Q: The target is a resolvase/invertase-type recombinase catalytic domain-containing protein, and the binder is an antibody Fv.

Target: MTDILGYARVSTQQQDLDSQRHRLTKAGAIRIFEDVISGKIFDRPGLEELIAYARPNDLLCVVRLDRLGRSLKELLETVEYLKECKIGLMSLEEKIDTSSAAGELVFHAYRQHSCEKVL

Starting design: VH: QVQLVQSGAEVKKPGASVKVSCKASGYEYDRAPMHWVRQAPGQGLEWMGTIGHFLGIANYAQKFQGRVSMTRDTSTSTVYMELSSLRYEDTAVYYCARNDPRLSKLEAVEPPFFFQYWGQGTLVTVSS VL: QSVLTQPASVSGSPGQSITISCTGTSSNVGKGDGVSWYQQHPGKAPKLMIYEVSNRLSGVSSRFSGSKSGNTASLTISGLQAEDEADYYCFSSVNGRSGVFGGGTKLTVL

This is the structural model for those sequences.
Amino acid sequence: MTDILGYARVSTQQQDLDSQRHRLTKAGAIRIFEDVISGKIFDRPGLEELIAYARPNDLLCVVRLDRLGRSLKELLETVEYLKECKIGLMSLEEKIDTSSAAGELVFHAYRQHSCEKVL
Amino acid sequence: QVQLVQSGAEVKKPGASVKVSCKASGYEYDRAPMHWVRQAPGQGLEWMGTIGHFLGIANYAQKFQGRVSMTRDTSTSTVYMELSSLRYEDTAVYYCARNDPRLSKLEAVEPPFFFQYWGQGTLVTVSS
Amino acid sequence: QSVLTQPASVSGSPGQSITISCTGTSSNVGKGDGVSWYQQHPGKAPKLMIYEVSNRLSGVSSRFSGSKSGNTASLTISGLQAEDEADYYCFSSVNGRSGVFGGGTKLTVL
């Protein structure tokens, strides 16, 4: 059974978090894990708990890939770890879904290239 | 069954450091964060900090900032807590603790933050 | 550095009910559902009884219940028994990132 697990992240404000919650729920997330990251705080307990909760073949869903990292390096490290745990990746705005071969191709492209910081 | 097994009791002098280990078994929870809680003799419980398994980033209680360091070794399922510049008031039993991440309600939006499984405790005595 | 406020002690007779209060602020107890309760007998590690305000851990007697209103959480123990004599601590998370214990309550069963 594949579950969609939503991940939401904002730097400061509740209204953006509510928007992410709504979109993730509409995308089929059965549970949403959240982080509010401000200033000097770099831990992400919400993401840590999502990864601890997930089973093989579950999908991590974000509204944008930049929710997974502040840099390309951080994003790619997160994605590699998800792959090791057999957790798929879904991104609403970039339209990525690694449960398909097309989505895996896009994921491979991110690993092979230094993409622009639009991630 | 989830088990948390801690290293043995230690006696240290003021100004020294102590490093306590906590080894976890029961791999459904191998990726969950680890918490550290201490209790001085005759006193209450005190949360010291939490280290995430995936990122290895710790968040410390303000009281211990600058003196505590938490690390993990994912290959051995072991977490370490090091407390430096020891004082007499650091004499306490130190516990590691962890949760089953699936215990929390499906509608919960915050990470679970409670202490379901506890290690047996490690007595650290600071004396001259 | 907040400490949640609990009464230092409470007492009750066998068969009675008691309630232990845990008062914090709008940033901890009053925010979200991150309250948990622990029982500790002398010489033992604490034992989780109630998590996320009112959820009883499997294997914990139905005589234990939790609730909260505003900035105050409550642990109620009905049908008091001798083995309930212990120290009780509340804990409240702060945004799932940190948290604080209460000062503890010694329960005496008369």
């Amino acid at each position: 059974m594949t579950d969609i697990l939503g991940y939401a992240r904002v730097s400061t404000q509740q209204q953006d978090l509510d928007s992410q919650r709504h979109r993730l729920t509409k995308a089929g997330a059965i549970r949403i894990f959240e982080d509010v990251i401000s200033g000097k705080i770099f831990d992400r307990p919400g993401l840590e708990e999502l990864i601890a909760y997930a089973r093989p073949n579950d999908l991590l869903c974000v509204v944008r890939l930049d929710r997974l990292g502040r840099s390309l390096k951080e994003l790619l490290e997160t994605v590699e770890y998800l792959k090791e745990c057999k957790i798929g990746l879904m991104s609403l705005e970039e339209k990525i879904d690694t449960s398909s071969a097309a989505g895996e191709l896009v994921f491979h492209a991110y690993r092979q290239h230094s993409c622009e910081k639009v991630l | 069954q989830v088990q948390l097994v801690q290293s043995g009791a230690e006696v240290k002098k003021p100004g020294a450091s102590v490093k306590v280990s906590c080894k976890a078994s029961g791999y459904e929870y191998d990726r969950a964060p680890m918490h550290w809680v201490r209790q001085a003799p005759g006193q209450g419980l005190e949360w010291m900090g939490t280290i995430g398994h995936f990122l290895g980033i710790a968040n410390y209680a303000q009281k211990f900032q600058g003196r505590v360091s938490m690390t993990r070794d994912t290959s051995t399922s072991t977490v370490y807590m090091e407390l430096s510049s020891l004082r007499y008031e650091d004499t306490a039993v130190y516990y590691c603790a962890r949760n089953d991440p699936r215990l929390s309600k499906l509608e919960a939006v915050e990470p679970p933050f409670f202490f379901q499984y506890w290690g047996q405790g490690t007595l650290v005595t600071v004396s001259s | 550095q907040s400490v949640l406020t609990q009464p230092a002690s409470v007492s009750g007779s066998p068969g009675q009910s008691i309630t232990i209060s845990c008062t914090g602020t709008s940033s901890n107890v009053g925010k979200g559902d991150g309250v948990s309760w622990y029982q500790q007998h002398p010489g033992k590690a604490p034992k989780l009884m109630i998590y996320e305000v009112s959820n009883r851990l499997s294997g914990v007697s139905s005589r234990f219940s939790g609730s909260k209103s505003g900035n105050t959480a409550s642990l109620t123990i009905s049908g008091l028994q001798a083995e309930d004599e212990a120290d009780y601590y509340c804990f409240s998370s702060v945004n799932g990132r940190s948290g604080v214990f209460g000062g503890g309550t010694k329960l005496t069963v008369l």

How does it sit?

A: All structures and effects here come from prediction, not measurement, and real binding may differ. Numbering is sequential along each chain. Heavy-chain CDR-H1 and CDR-H2 lie against the target helix bearing E48, with heavy-chain F54 reaching target Y81. CDR-H3 stretches from target Y53 to the strand around R31, and light-chain R97 forms a salt bridge with target D43.

Q: What does heavy-chain P112G do in CDR-H3?

A: It is predicted to strengthen binding and carries forward. Proline packs against target E49, whereas glycine hydrogen-bonds to it through the backbone, plausibly using the amide hydrogen that proline lacks. Heavy-chain N59 also gains a hydrogen bond to target D43.

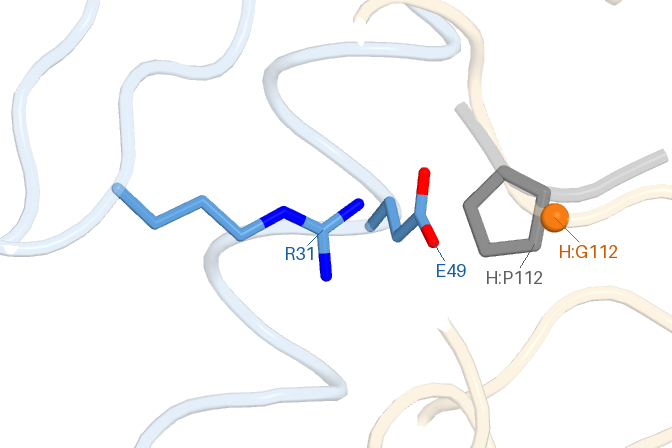
Heavy-chain P112G near target R31 and E49, with the old side chain gray, the new one orange and target residues blue. The close-ups each come from a single predicted structure, whose polar contacts are dashed; the discussion ignores those that don't recur across predictions.

Q: And heavy-chain R102Q with P111Q, in the same loop?

A: Predicted binding is reduced. Q102 keeps arginine's bond to the target Y53 backbone and adds one to R55. But Q111 leaves target P45 and E49 for F33, and heavy-chain G112 loses its bond to E49, which may outweigh the gain.

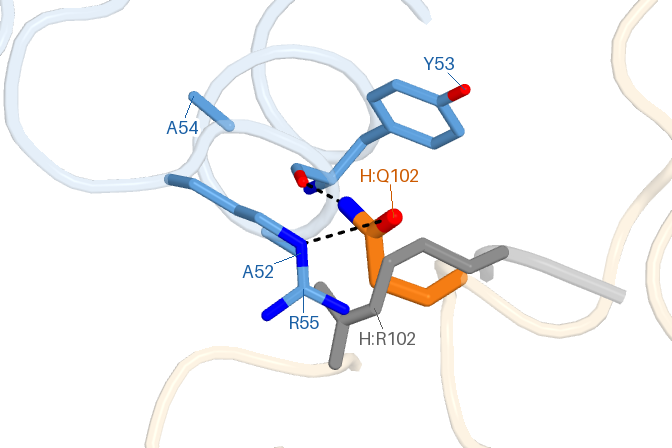
Heavy-chain R102Q beside target A52, Y53, A54 and R55.

Q: What about heavy-chain I57F with light-chain R97L?

A: The pair is expected to reduce affinity greatly. F57 keeps isoleucine's contact with target D43 but loses F42. L97 still touches target P45, but cannot make arginine's salt bridge to D43 or its bond to the V36 backbone. Either mutation could contribute.

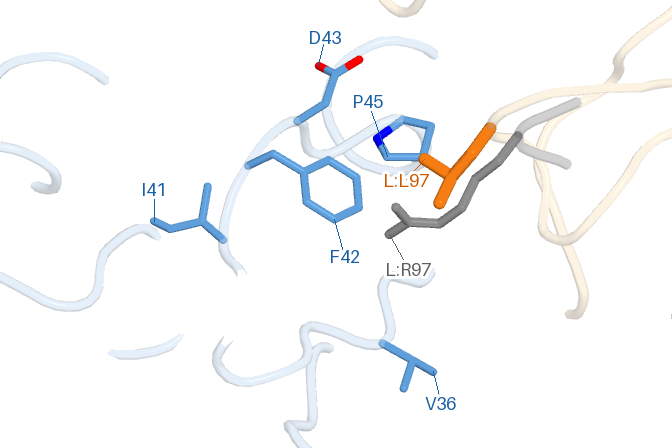
Light-chain R97L with target V36, I41, F42, D43 and P45.

Q: How do heavy-chain S104R and A108I fare in CDR-H3?

A: They are predicted to improve binding, and both join the best design so far. The small original residues only graze the target. R104 forms a salt bridge with target E49 and bonds to R31 through its backbone, while I108 rests on target R21 and I32. Heavy-chain E107 and V109 now pair backbones with target I32. Anchoring along this strand probably more than offsets the E49 contacts lost by heavy-chain P111 and G112.

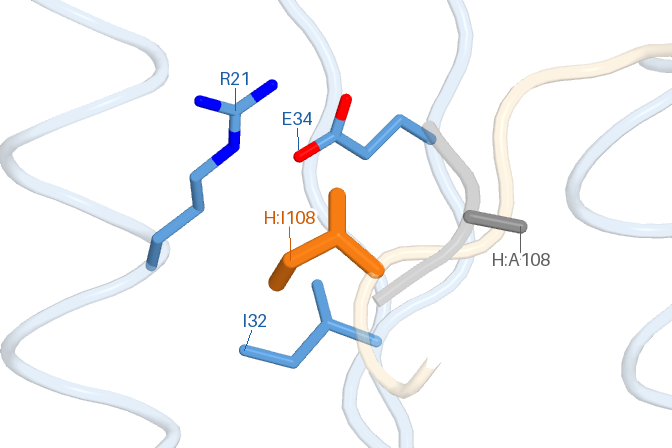
Heavy-chain A108I near target R21, I32 and E34, with the earlier binder overlaid on the mutant's pose.

Q: What follows from heavy-chain P33T with E107M?

A: Predicted binding is essentially unchanged, so neither is kept. In CDR-H1, proline has no stable contact and threonine just brushes target E48. M107 retains the backbone pairing and adds packing on target T25 and I30, but light-chain R97 loses its bond to target V36.

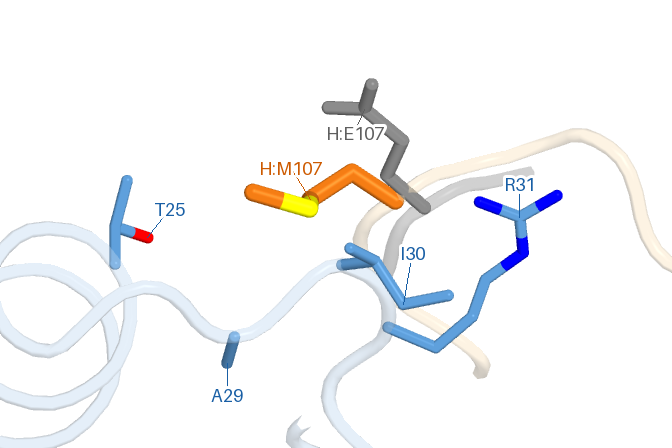
Heavy-chain E107M near target T25, A29, I30 and R31.

Q: And heavy-chain Y29S, in CDR-H1?

A: It is expected to leave affinity about the same and is not kept. Tyrosine lies against target P56, while serine hardly reaches A52, suggesting that the ring contributes little.

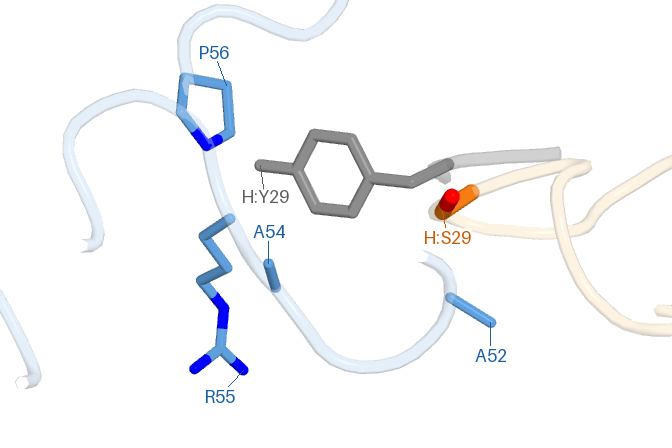
Heavy-chain Y29S beside target A52, A54, R55 and P56.

Q: What about heavy-chain R104S with light-chain R97Q?

A: This mutant is predicted to weaken binding. Both salt bridges, to target E49 and D43, disappear. S104 keeps its backbone bond to target R31, but Q97 loses the V36 bond and most of its packing. New hydrogen bonds to E49 from heavy-chain N99 and G112 apparently do not compensate.

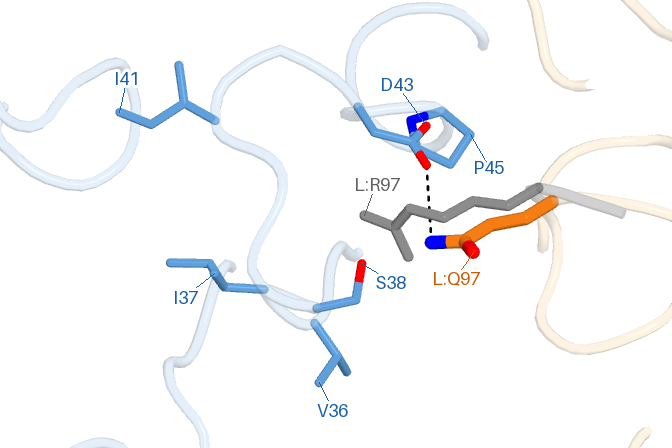
Light-chain R97Q with target V36, I37, S38, I41, D43 and P45.

Q: How does CDR-H2 take heavy-chain H53F with N59Y?

A: Together they are predicted to impair binding. F53 keeps the backbone bond to target E48, and Y59 keeps the hydrogen bond to target D43 while adding packing there. The contacts do not explain the decline.

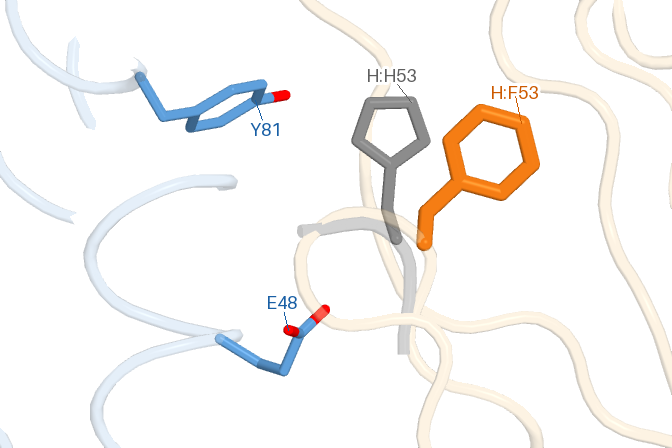
Heavy-chain H53F beside target E48 and Y81.

Q: What does light-chain R97H do in CDR-L3?

A: Predicted binding holds steady, and arginine stays. Histidine preserves the bond to the target V36 backbone and the packing on I41, D43 and P45, with a hydrogen bond to D43 replacing the salt bridge. A well-placed donor seems to matter more than a full charge.

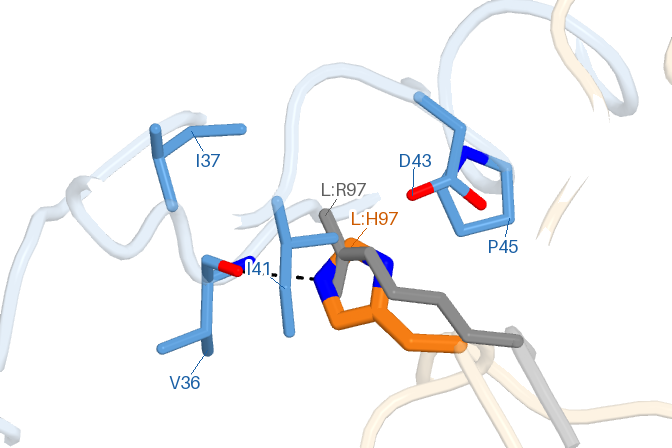
Light-chain R97H with target V36, I37, I41, D43 and P45.

Q: And heavy-chain R31W with light-chain G96M?

A: Predicted binding is sharply reduced, and no reliable pose emerges. Heavy-chain R31 normally bonds to the backbone of target I51 and A54 and touches A52 and C85, while light-chain G96 skims target P45. Tryptophan probably cannot reproduce those bonds, though methionine's added bulk could also be responsible.

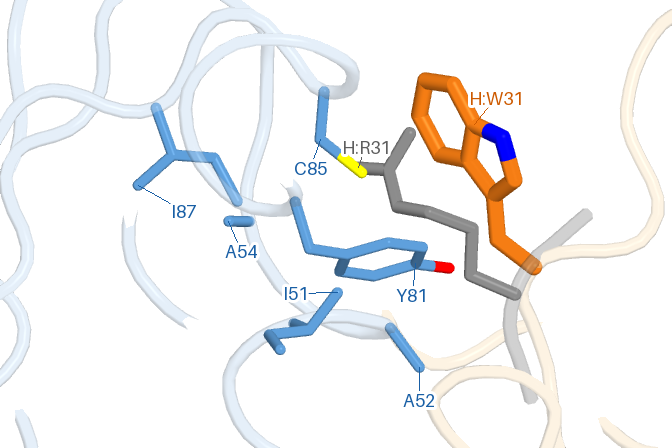
Heavy-chain R31W near target I51, A52, A54, Y81, C85 and I87.

Q: What happens with heavy-chain I57Y, in CDR-H2?

A: Little change in affinity is expected, and isoleucine stays. Tyrosine keeps target D43 and trades F42 for E48. Heavy-chain H53 and F54 gain packing while L55 loses its backbone bond to target E48, so the changes may cancel.

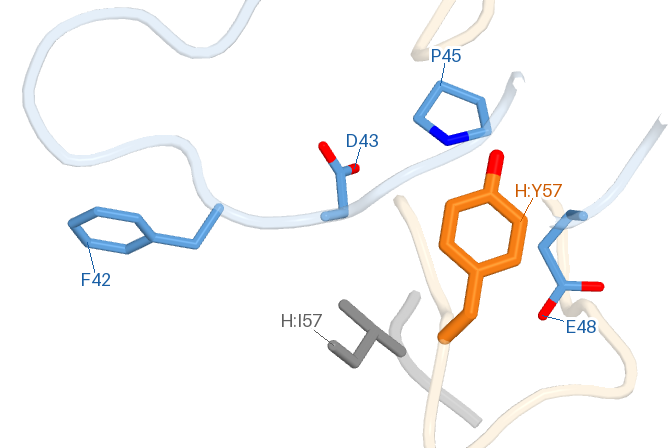
Heavy-chain I57Y beside target F42, D43, P45 and E48.

Q: And heavy-chain H53F alone?

A: Predicted binding is about level, so histidine remains. Phenylalanine keeps the backbone bond and adds packing on target E48, I51, A52 and Y81, but heavy-chain R31 loses contact with A52 and heavy-chain L55 loses its E48 bond. The earlier paired decline therefore points to heavy-chain N59Y or to the combination.

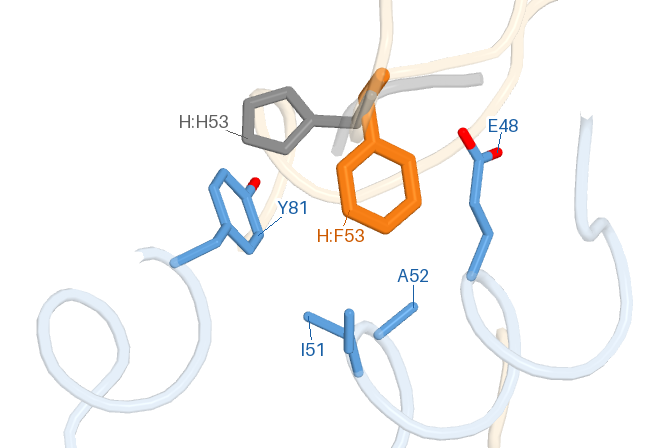
Heavy-chain H53F with target E48, I51, A52 and Y81.

Q: What about heavy-chain L55K, in the same loop?

A: It leaves predicted binding roughly unchanged and is not kept. Leucine touches target D43 and R44 and bonds to E48 through its backbone. Lysine only approaches target E48, E74 and E77, though attraction to these acids may offset the lost contacts.

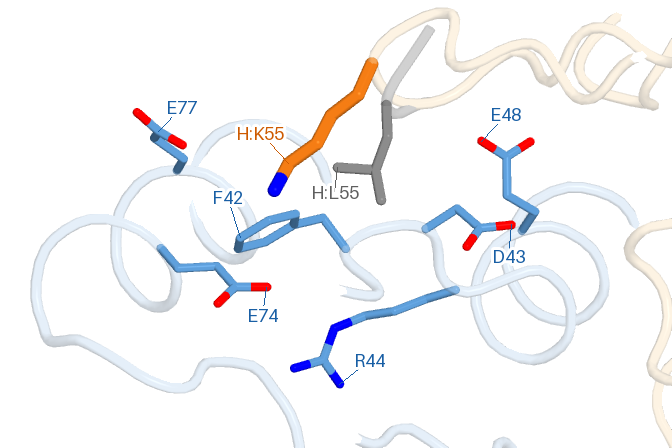
Heavy-chain L55K near target F42, D43, R44, E48, E74 and E77.

Q: How do heavy-chain Y29A and R102P fare?

A: They are predicted to weaken binding severely, leaving no dependable pose. Y29 otherwise touches target P56, while R102 bonds to the target Y53 backbone and lies against Y53 and R55. Since serine is tolerated at heavy-chain 29, proline is the likelier cause: it has no hydrogen-bond donor and may distort CDR-H3.

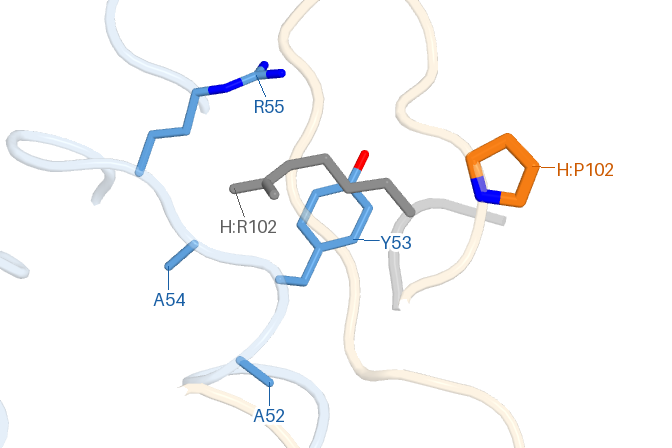
Heavy-chain R102P near target A52, Y53, A54 and R55, with the mutant overlaid on the earlier pose.

Q: And heavy-chain P101S with P111D, in CDR-H3?

A: This mutant is expected to reduce affinity. S101 keeps proline's packing on target A52 and Y53 and adds a bond to E49. D111 gives up target E34 and P45, perhaps repelled by the acidic surface, although neither mutation appears alone.

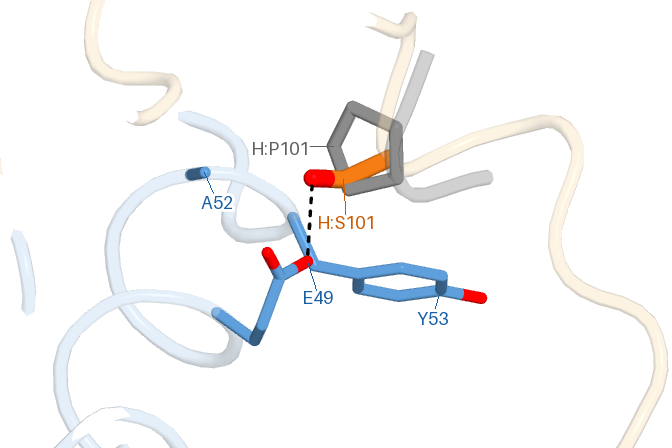
Heavy-chain P101S beside target E49, A52 and Y53.

Q: What do heavy-chain L55Y and E107L do?

A: Predicted binding is improved, and both are kept. Y55 exchanges target D43 and R44 for packing on F42, E48 and Y81, retains the E48 backbone bond and hydrogen-bonds to T78. L107 keeps the backbone pairing and adds packing on target I30, R31 and I32. Heavy-chain F54 also shifts from target T78 toward C85. Both new side chains suit their partly hydrophobic surroundings, so the credit cannot be divided.

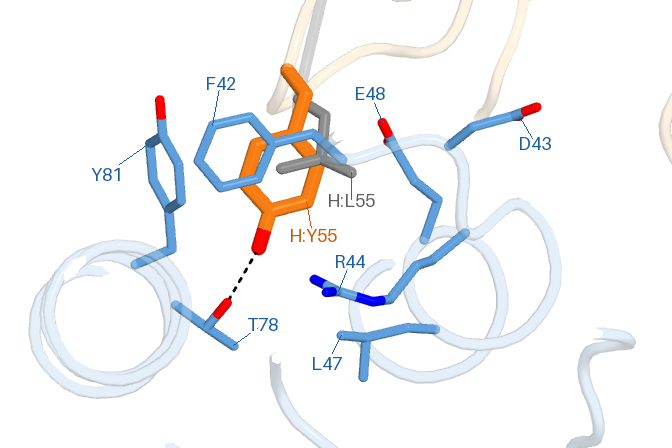
Heavy-chain L55Y with target F42, D43, R44, L47, E48, T78 and Y81.

Q: Which design is best overall?

A: This last mutant, with heavy-chain L55Y, S104R, E107L, A108I and P112G. It is predicted to bind far more strongly than the start, with a confidently modelled interface.

Final design: VH: QVQLVQSGAEVKKPGASVKVSCKASGYEYDRAPMHWVRQAPGQGLEWMGTIGHFYGIANYAQKFQGRVSMTRDTSTSTVYMELSSLRYEDTAVYYCARNDPRLRKLLIVEPGFFFQYWGQGTLVTVSS VL: QSVLTQPASVSGSPGQSITISCTGTSSNVGKGDGVSWYQQHPGKAPKLMIYEVSNRLSGVSSRFSGSKSGNTASLTISGLQAEDEADYYCFSSVNGRSGVFGGGTKLTVL

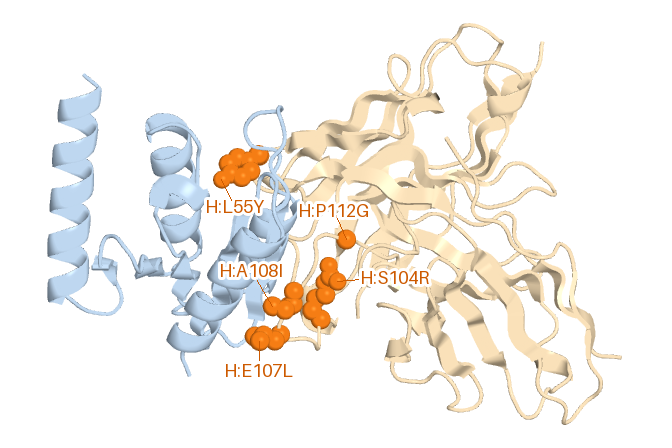
The final complex, with the target pale blue, the binder pale orange and the mutated side chains as orange spheres.

Q: What does this target want from a binder?

A: The predictions favor aromatics at heavy-chain 54 and 55 against target E48 and Y81, and hydrophobic side chains at heavy-chain 107 and 108 where CDR-H3 pairs with the target I32 strand. They favor arginine at heavy-chain 104 for target E49, glycine at heavy-chain 112, and arginine or histidine at light-chain 97 for target D43 and V36. Heavy-chain R31 and R102, which grip the target backbone from I51 to A54, look worth preserving.

Although the evidence comes from paired mutations, the predictions argue against proline at heavy-chain 102, tyrosine at heavy-chain 59, glutamine or aspartate at heavy-chain 111, leucine or glutamine at light-chain 97, and heavy-chain R31W together with light-chain G96M.